Researcher: The target is an Archease domain-containing protein from an unclassified Candidatus Omnitrophota organism: MKRYEQFSHTADIGVRVFGRTLEELFENAAFAMFDIIADLDGLKGDITRDFELTAPNYEELLISWLDELLYNFYTKGIIFYKFEVTLVSADLINAKAFGRAVSDNRNRLKTEIKAATYYNLKIIKKDDYYEVDIIFDV

The starting design is an 89-residue minibinder: DIALYWEFKRQLSLELIPEFRKRLEKGEELSSKEVEEIIKEKMKEVLKEYFGMTLEEFLESIKEDPRLYENIIQRGMQVYRSVKALLNQ

Here is the predicted structure of the unmutated complex.
């Protein structure tokens, strides 16, 4: 199954993200966001970060997840390229992300994402997978 | 500076939690407009105390993208909803 598709949304960028589980959906959402931010091909690194986040529902949890990754990108200088989401519940995510320092990889940077937005944000369950459209403010 | 913006959003979120908890524990029902006003007042406080800036200086620094301000307000609204949900358990 494809991880995500990109689409245009006015001056912003949209992605349609897919996952067989909510955990996979959240992994693929993070991957889609960073695949827009930077060229991830062949990127390896030695930085790991663990995440435990809470929110009142799945959609707000997704935004909190993506925001925390953006926080680390902008304030700690980490390009994340791989994600392991071990649990998604109605109000909790546990995850690990793998990254590399931006400092020697600035030539990989593509598009600045300023935020993941709440615009029409809804996780939809299909028969055997989940999908969500996410609009990024760029 | 985008790093300043993200550091500010983090600190604002941390300072909004006790503010919203205090009001909700007193039984206040807050409209979205009232929540937004609380967020704006806390922005001034956090900017002054932690960043040595006025609100006017900060808004000037992000004026080229008006959606950055809106994103801050939405984050504050999210904090309000999270505190409210926690207290209603």

How does it sit?

Modeller: All structures and binding effects here are computed, not measured, and may be mistaken. Binder helix 1 lays Trp6 against target Asp67, Leu70, Tyr71 and Tyr74. Helix 4 stretches from target Asp12 and Asp137 to Glu60, and loop residue Asp65 pairs with target Lys114.

Researcher: Would A3Y/R10F, in helix 1, be a gain or a loss?

Modeller: A predicted loss. Tyr3 packs against target Tyr74, which alanine only grazes. Phe10 keeps arginine's contact with target Tyr71 but cannot form its salt bridge to Glu68. The starting design remains the parent sequence.

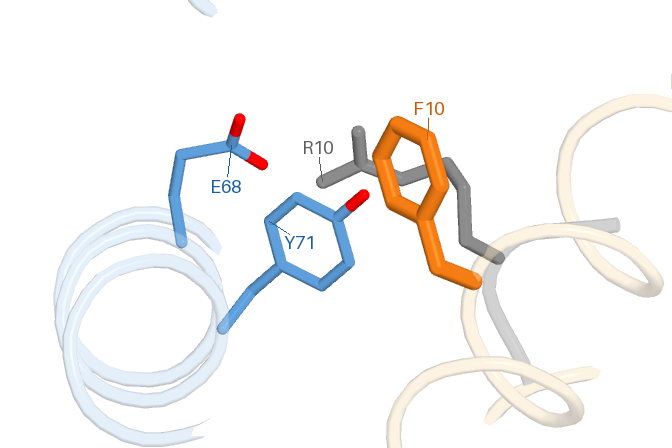
R10F near target Glu68 and Tyr71, with the old side chain gray, the new one orange and target residues blue. Only one of the repeated predictions is pictured each time, with dashes for its possible hydrogen bonds; the discussion ignores those that don't recur across predictions.

Researcher: Is binding lost with R67K/R81F, in helix 4?

Modeller: Yes, predicted binding falls sharply, and the variant has no reliable placement. In the parent, Arg67 pairs with target Asp12 and Asp137, and Arg81 with Glu60. Either substitution could be responsible.

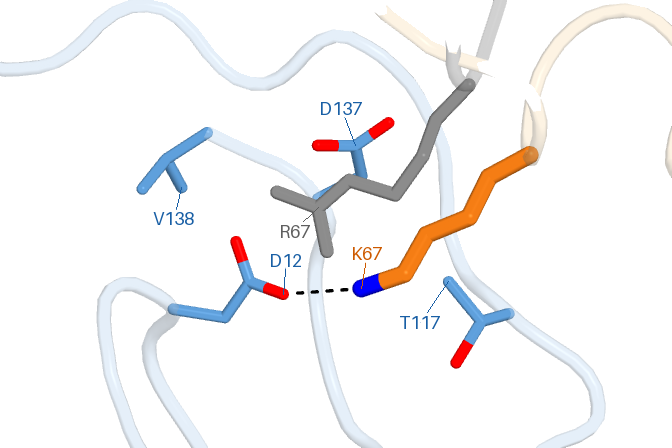
R67K near target Asp12 and Asp137.

Researcher: In which direction does R67Q alone push binding?

Modeller: Steeply upward in the prediction. Glutamine gives up both salt bridges, but hydrogen-bonds to target Asp12 and still packs against Asp137. Binder Trp6 gains contact with target Ala115, and binder Asn71 bonds to the target's Ala116 backbone. The shorter, neutral amide may let the binder settle closer to that strand. This becomes the parent sequence.

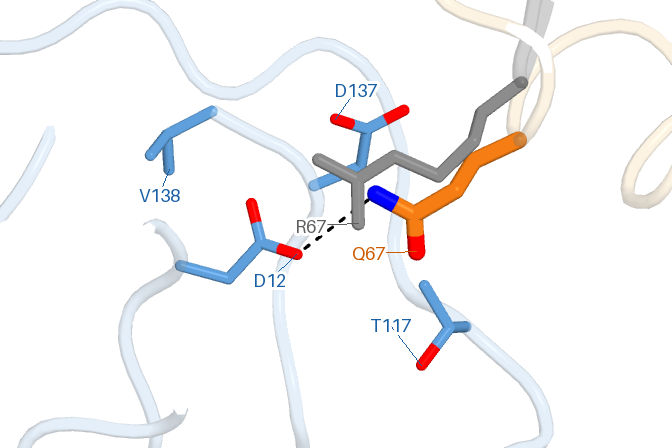
R67Q near target Asp12 and Asp137.

Researcher: Is W6Y/R10H/Q78T bad news for binding?

Modeller: No, it is predicted to be good news. Tyr6 keeps tryptophan's packing against target Leu70, Tyr71 and Tyr74 and its bond to the Lys114 backbone. His10 stays on target Tyr71 without the Glu68 salt bridge. In helix 4, Thr78 bonds to target Glu60 but drops glutamine's bonds to Ser64 and Tyr118. Smaller side chains may fit better, though none can be credited alone. All three carry forward.

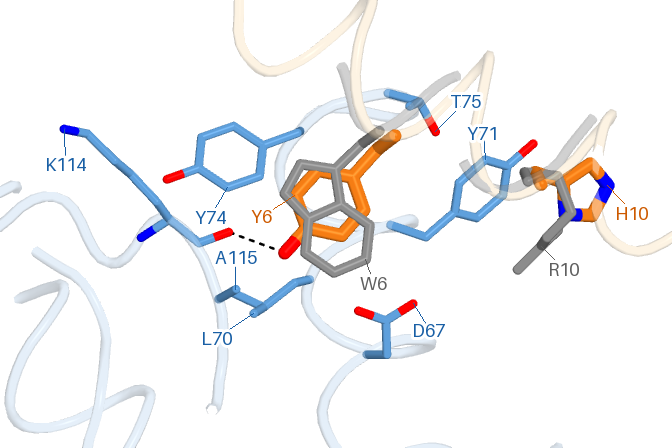
W6Y and R10H near target Leu70, Tyr71, Tyr74 and Lys114.

Researcher: Will K9E/L68A/Q74E let the binder engage more strongly?

Modeller: No, far less strongly by prediction, with no dependable pose. In the parent, Lys9 in helix 1 pairs with target Asp67, while in helix 4 Leu68 skims target Lys114 and Gln74 rests on Tyr118. Two added carboxylates may be repelled by this acidic surface.

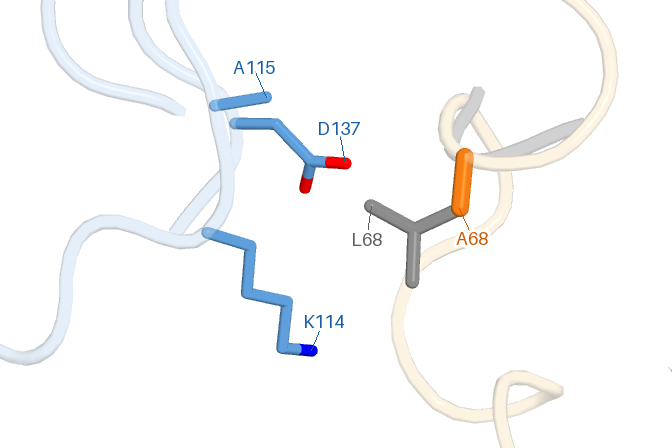
L68A, laid onto the earlier design's pose, near target Lys114, Ala115 and Asp137.

Researcher: Would I2R/L68E/Q74N be a gain or a loss?

Modeller: A computed loss. Arg2, in helix 1, adds target Glu112 to isoleucine's contacts, Glu68 remains peripheral, and Asn74 still meets target Tyr118. However, binder Asn71 loses its backbone bond and binder Arg75 leaves target Ser64, suggesting that helix 4 shifts.

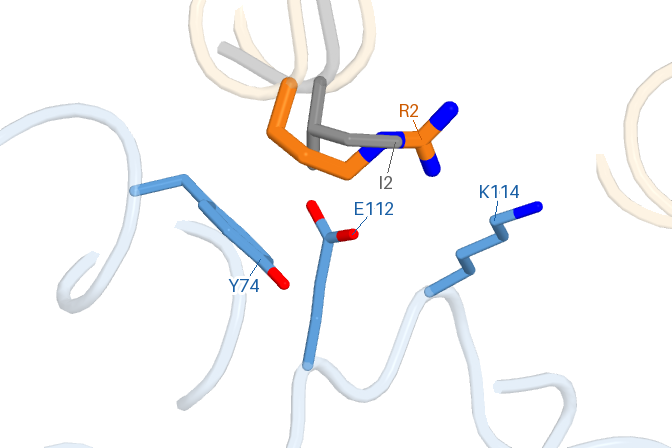
I2R near target Tyr74, Glu112 and Lys114.

Researcher: Is binding lost with Y6H/Q67R/R75L?

Modeller: Yes, modelled binding declines. His6 keeps most of tyrosine's contacts, but Leu75, in helix 4, abandons arginine's links to target Ser64 and Asp67. Arg67 restores its salt bridges while binder Asn71 loses its bond to target Ala116, hinting that the two arrangements compete.

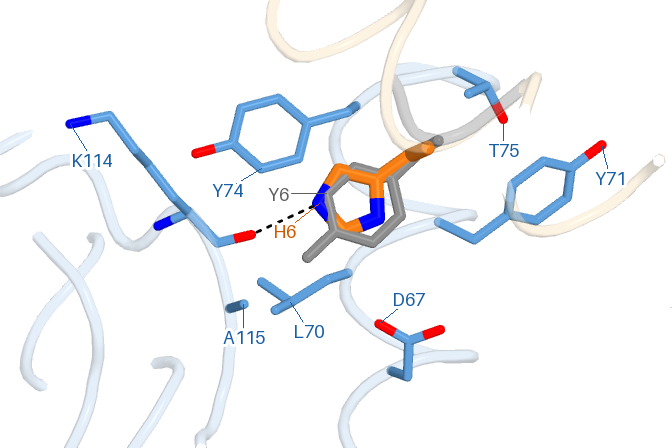
Y6H near target Leu70, Tyr71, Tyr74 and Lys114.

Researcher: Which way does I2M/R75K push binding?

Modeller: Upward, as computed. Met2 packs against target Tyr74 and Lys114 just as isoleucine does. Lys75 keeps the salt bridge to target Asp67 but lets go of Ser64. These contacts do not explain the gain. This variant is now the parent sequence.

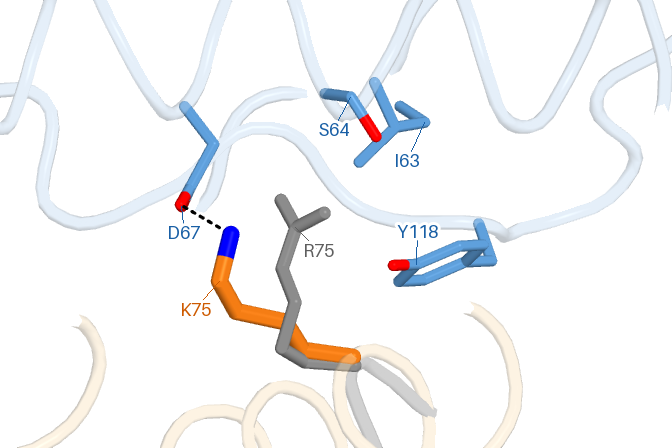
R75K near target Ser64 and Asp67.

Researcher: Is Q74L/K75R/T78H bad news?

Modeller: Yes, according to the prediction. Leu74 stays on target Tyr118, and His78 keeps a bond to target Glu60 while moving its packing to Ala55. Arg75 finds no lasting partner, so losing lysine's salt bridge may contribute.

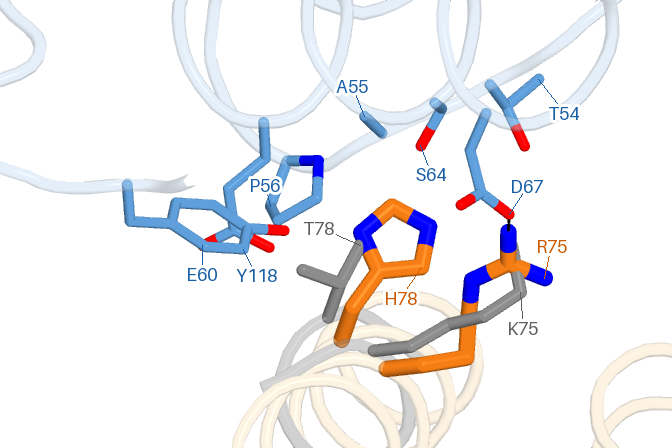
T78H and K75R near target Ala55, Glu60 and Asp67.

Researcher: Will D65E/R81E make the binder engage more strongly?

Modeller: No, weaker binding is expected. Glu65 retains the salt bridge to target Lys114 and still lies near the like-charged Asp137. Glu81 stays on target Pro56 but loses the Glu60 salt bridge, and that charge reversal seems the likelier cause.

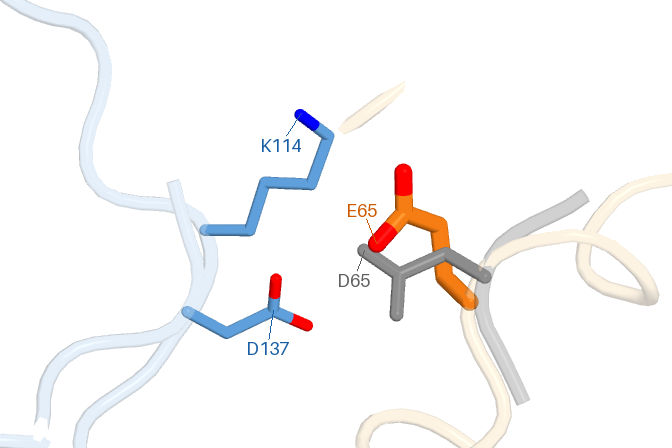
D65E near target Lys114 and Asp137.

Researcher: Is Y6L/D65E/Q74V a gain or a loss?

Modeller: A large predicted loss, with no trustworthy pose. Leucine removes the ring that sits against target Leu70, Tyr71 and Tyr74. That may matter, but the residues facing target Lys114 and Tyr118 change too.

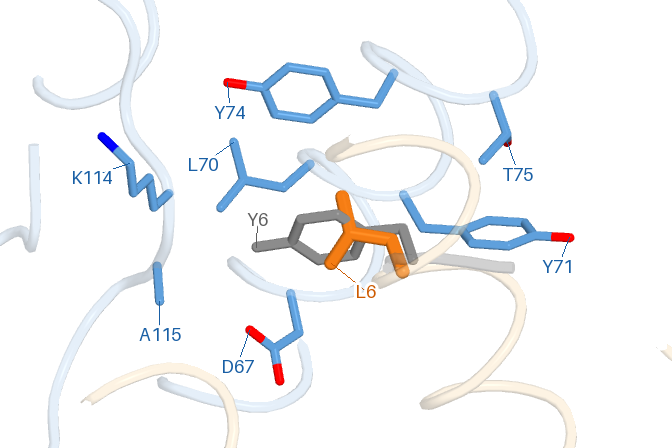
Y6L near target Leu70, Tyr71 and Tyr74.

Researcher: Is binding lost with H10Y/N71R?

Modeller: Yes, it drops heavily in the model. Tyr10 meets target Tyr71 as histidine does. Arg71 trades the Ala116 backbone bond for a salt bridge to target Asp137, and binder Gln67 loses its bond to target Asp12 and its packing on Asp137. The long arginine may crowd it out.

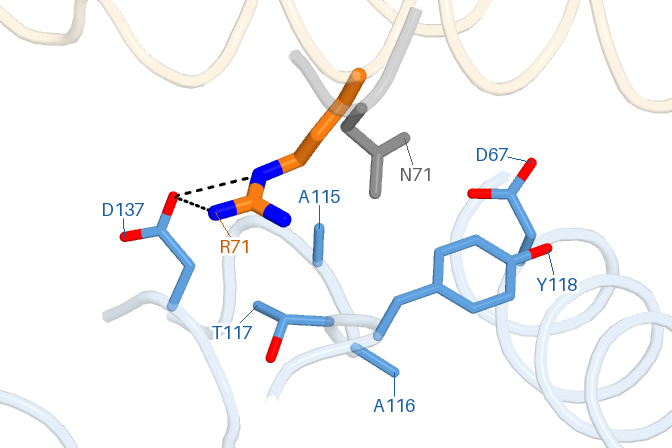
N71R near target Ala115, Ala116 and Asp137.

Researcher: In which direction does Q67Y/Q74V/R81E move binding?

Modeller: Downward, in the prediction. Tyr67 packs against target Thr117 and Asp137 without glutamine's hydrogen bonds. Val74 touches target Glu60 as well as Tyr118, but Glu81 and binder Asp65 lack their salt bridges. The new packing apparently cannot replace those polar contacts.

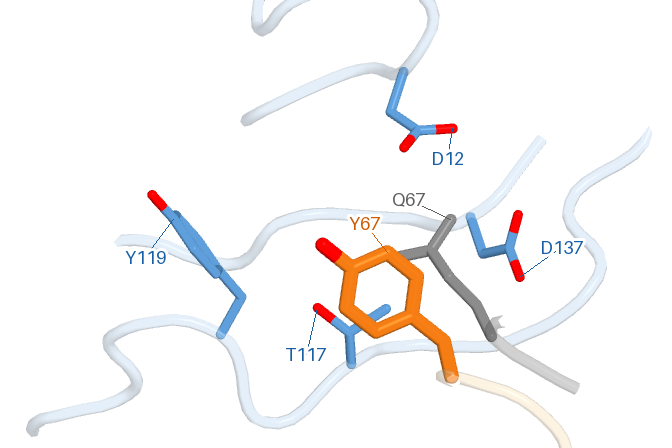
Q67Y near target Asp12, Thr117 and Asp137.

Researcher: Is Y6K/Q74V bad news?

Modeller: Yes, predicted binding is far weaker, and no convincing pose emerges. Val74 leaves a pose intact in the previous variant, so suspicion falls on putting a charged, flexible lysine against the target's hydrophobic patch.

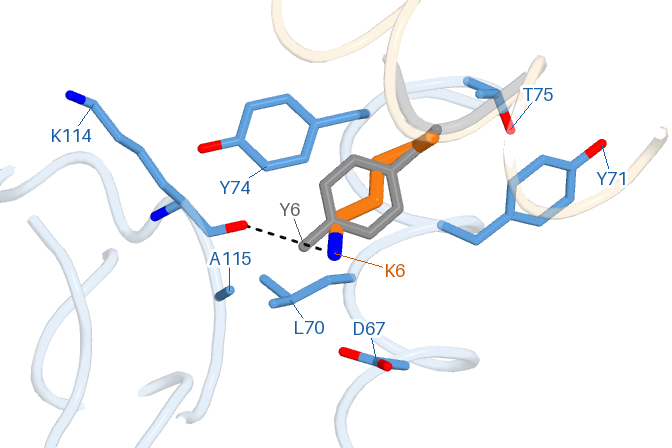
Y6K near target Leu70, Tyr71 and Tyr74.

Researcher: Will Y6K/K9H/N71Q strengthen engagement?

Modeller: No, it is modelled as much weaker. Lys6 gives up target Leu70 and Tyr71 and pairs with Asp67, while His9 and binder Lys75 lack the parent's salt bridges to that aspartate. Gln71 preserves the bond to target Ala116. This again suggests that position 6 needs a ring.

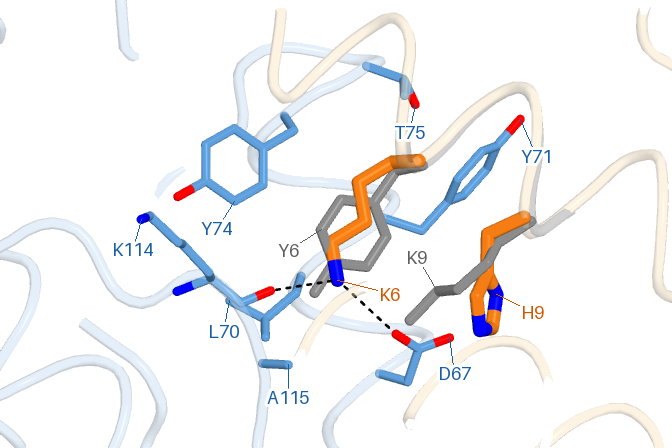
Y6K and K9H near target Asp67, Leu70, Tyr71 and Tyr74.

Researcher: Would Q67A/T78A be a gain or a loss?

Modeller: An expected loss. Ala67 still touches target Asp137 but cannot hydrogen-bond to it or to Asp12. Ala78 loses threonine's bond to target Glu60 and scarcely reaches it. Small size alone seems insufficient.

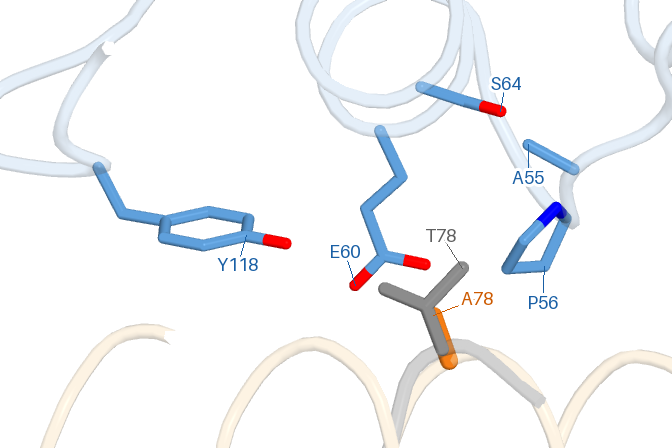
T78A near target Pro56 and Glu60.

Researcher: Is binding lost with M2S?

Modeller: Yes, computed binding declines. Serine keeps contact with target Tyr74 and adds a hydrogen bond to Glu112, but loses methionine's packing against Lys114. A longer nonpolar side chain probably covers this spot better.

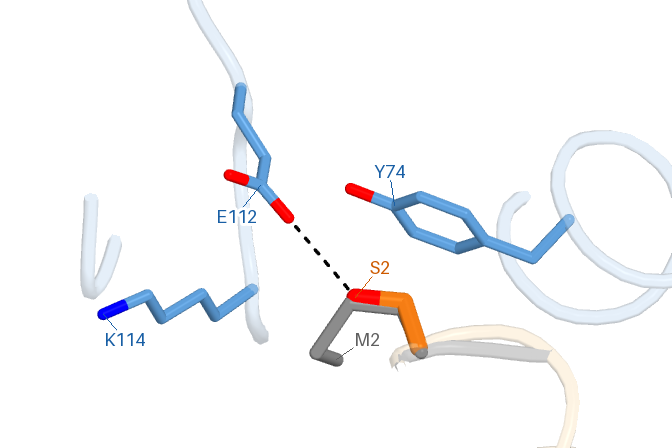
M2S near target Tyr74, Glu112 and Lys114.

Researcher: Which design is best overall?

Modeller: The one carrying I2M/W6Y/R10H/R67Q/R75K/Q78T, which has a confidently modelled interface and is predicted to bind far better than the start: DMALYYEFKHQLSLELIPEFRKRLEKGEELSSKEVEEIIKEKMKEVLKEYFGMTLEEFLESIKEDPQLYENIIQKGMTVYRSVKALLNQ

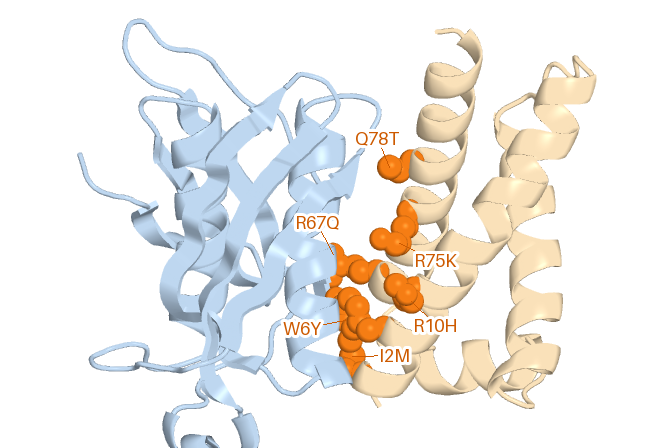
The whole final complex, with the target pale blue, the binder pale orange and side chains that differ from the start as orange spheres.

Researcher: What does this target want from a binder?

Modeller: On helix 1, the predictions favor tyrosine at position 6 against target Leu70, Tyr71 and Tyr74, flanked by nonpolar Met2 and by His10. On helix 4, they favor neutral hydrogen-bonding side chains: Gln67 for target Asp12 and Asp137, Asn71 for the Ala116 backbone, and Thr78 for Glu60. Complementary charges complete the interface, with binder Lys9 and Lys75 on target Asp67, binder Arg81 on target Glu60, and binder Asp65 on target Lys114.

They disfavor losing the ring at 6, arginine at 67 or 71, serine at 2, and new acids at 9 or 81. Only R67Q and M2S are single substitutions, so the other preferences are less certain.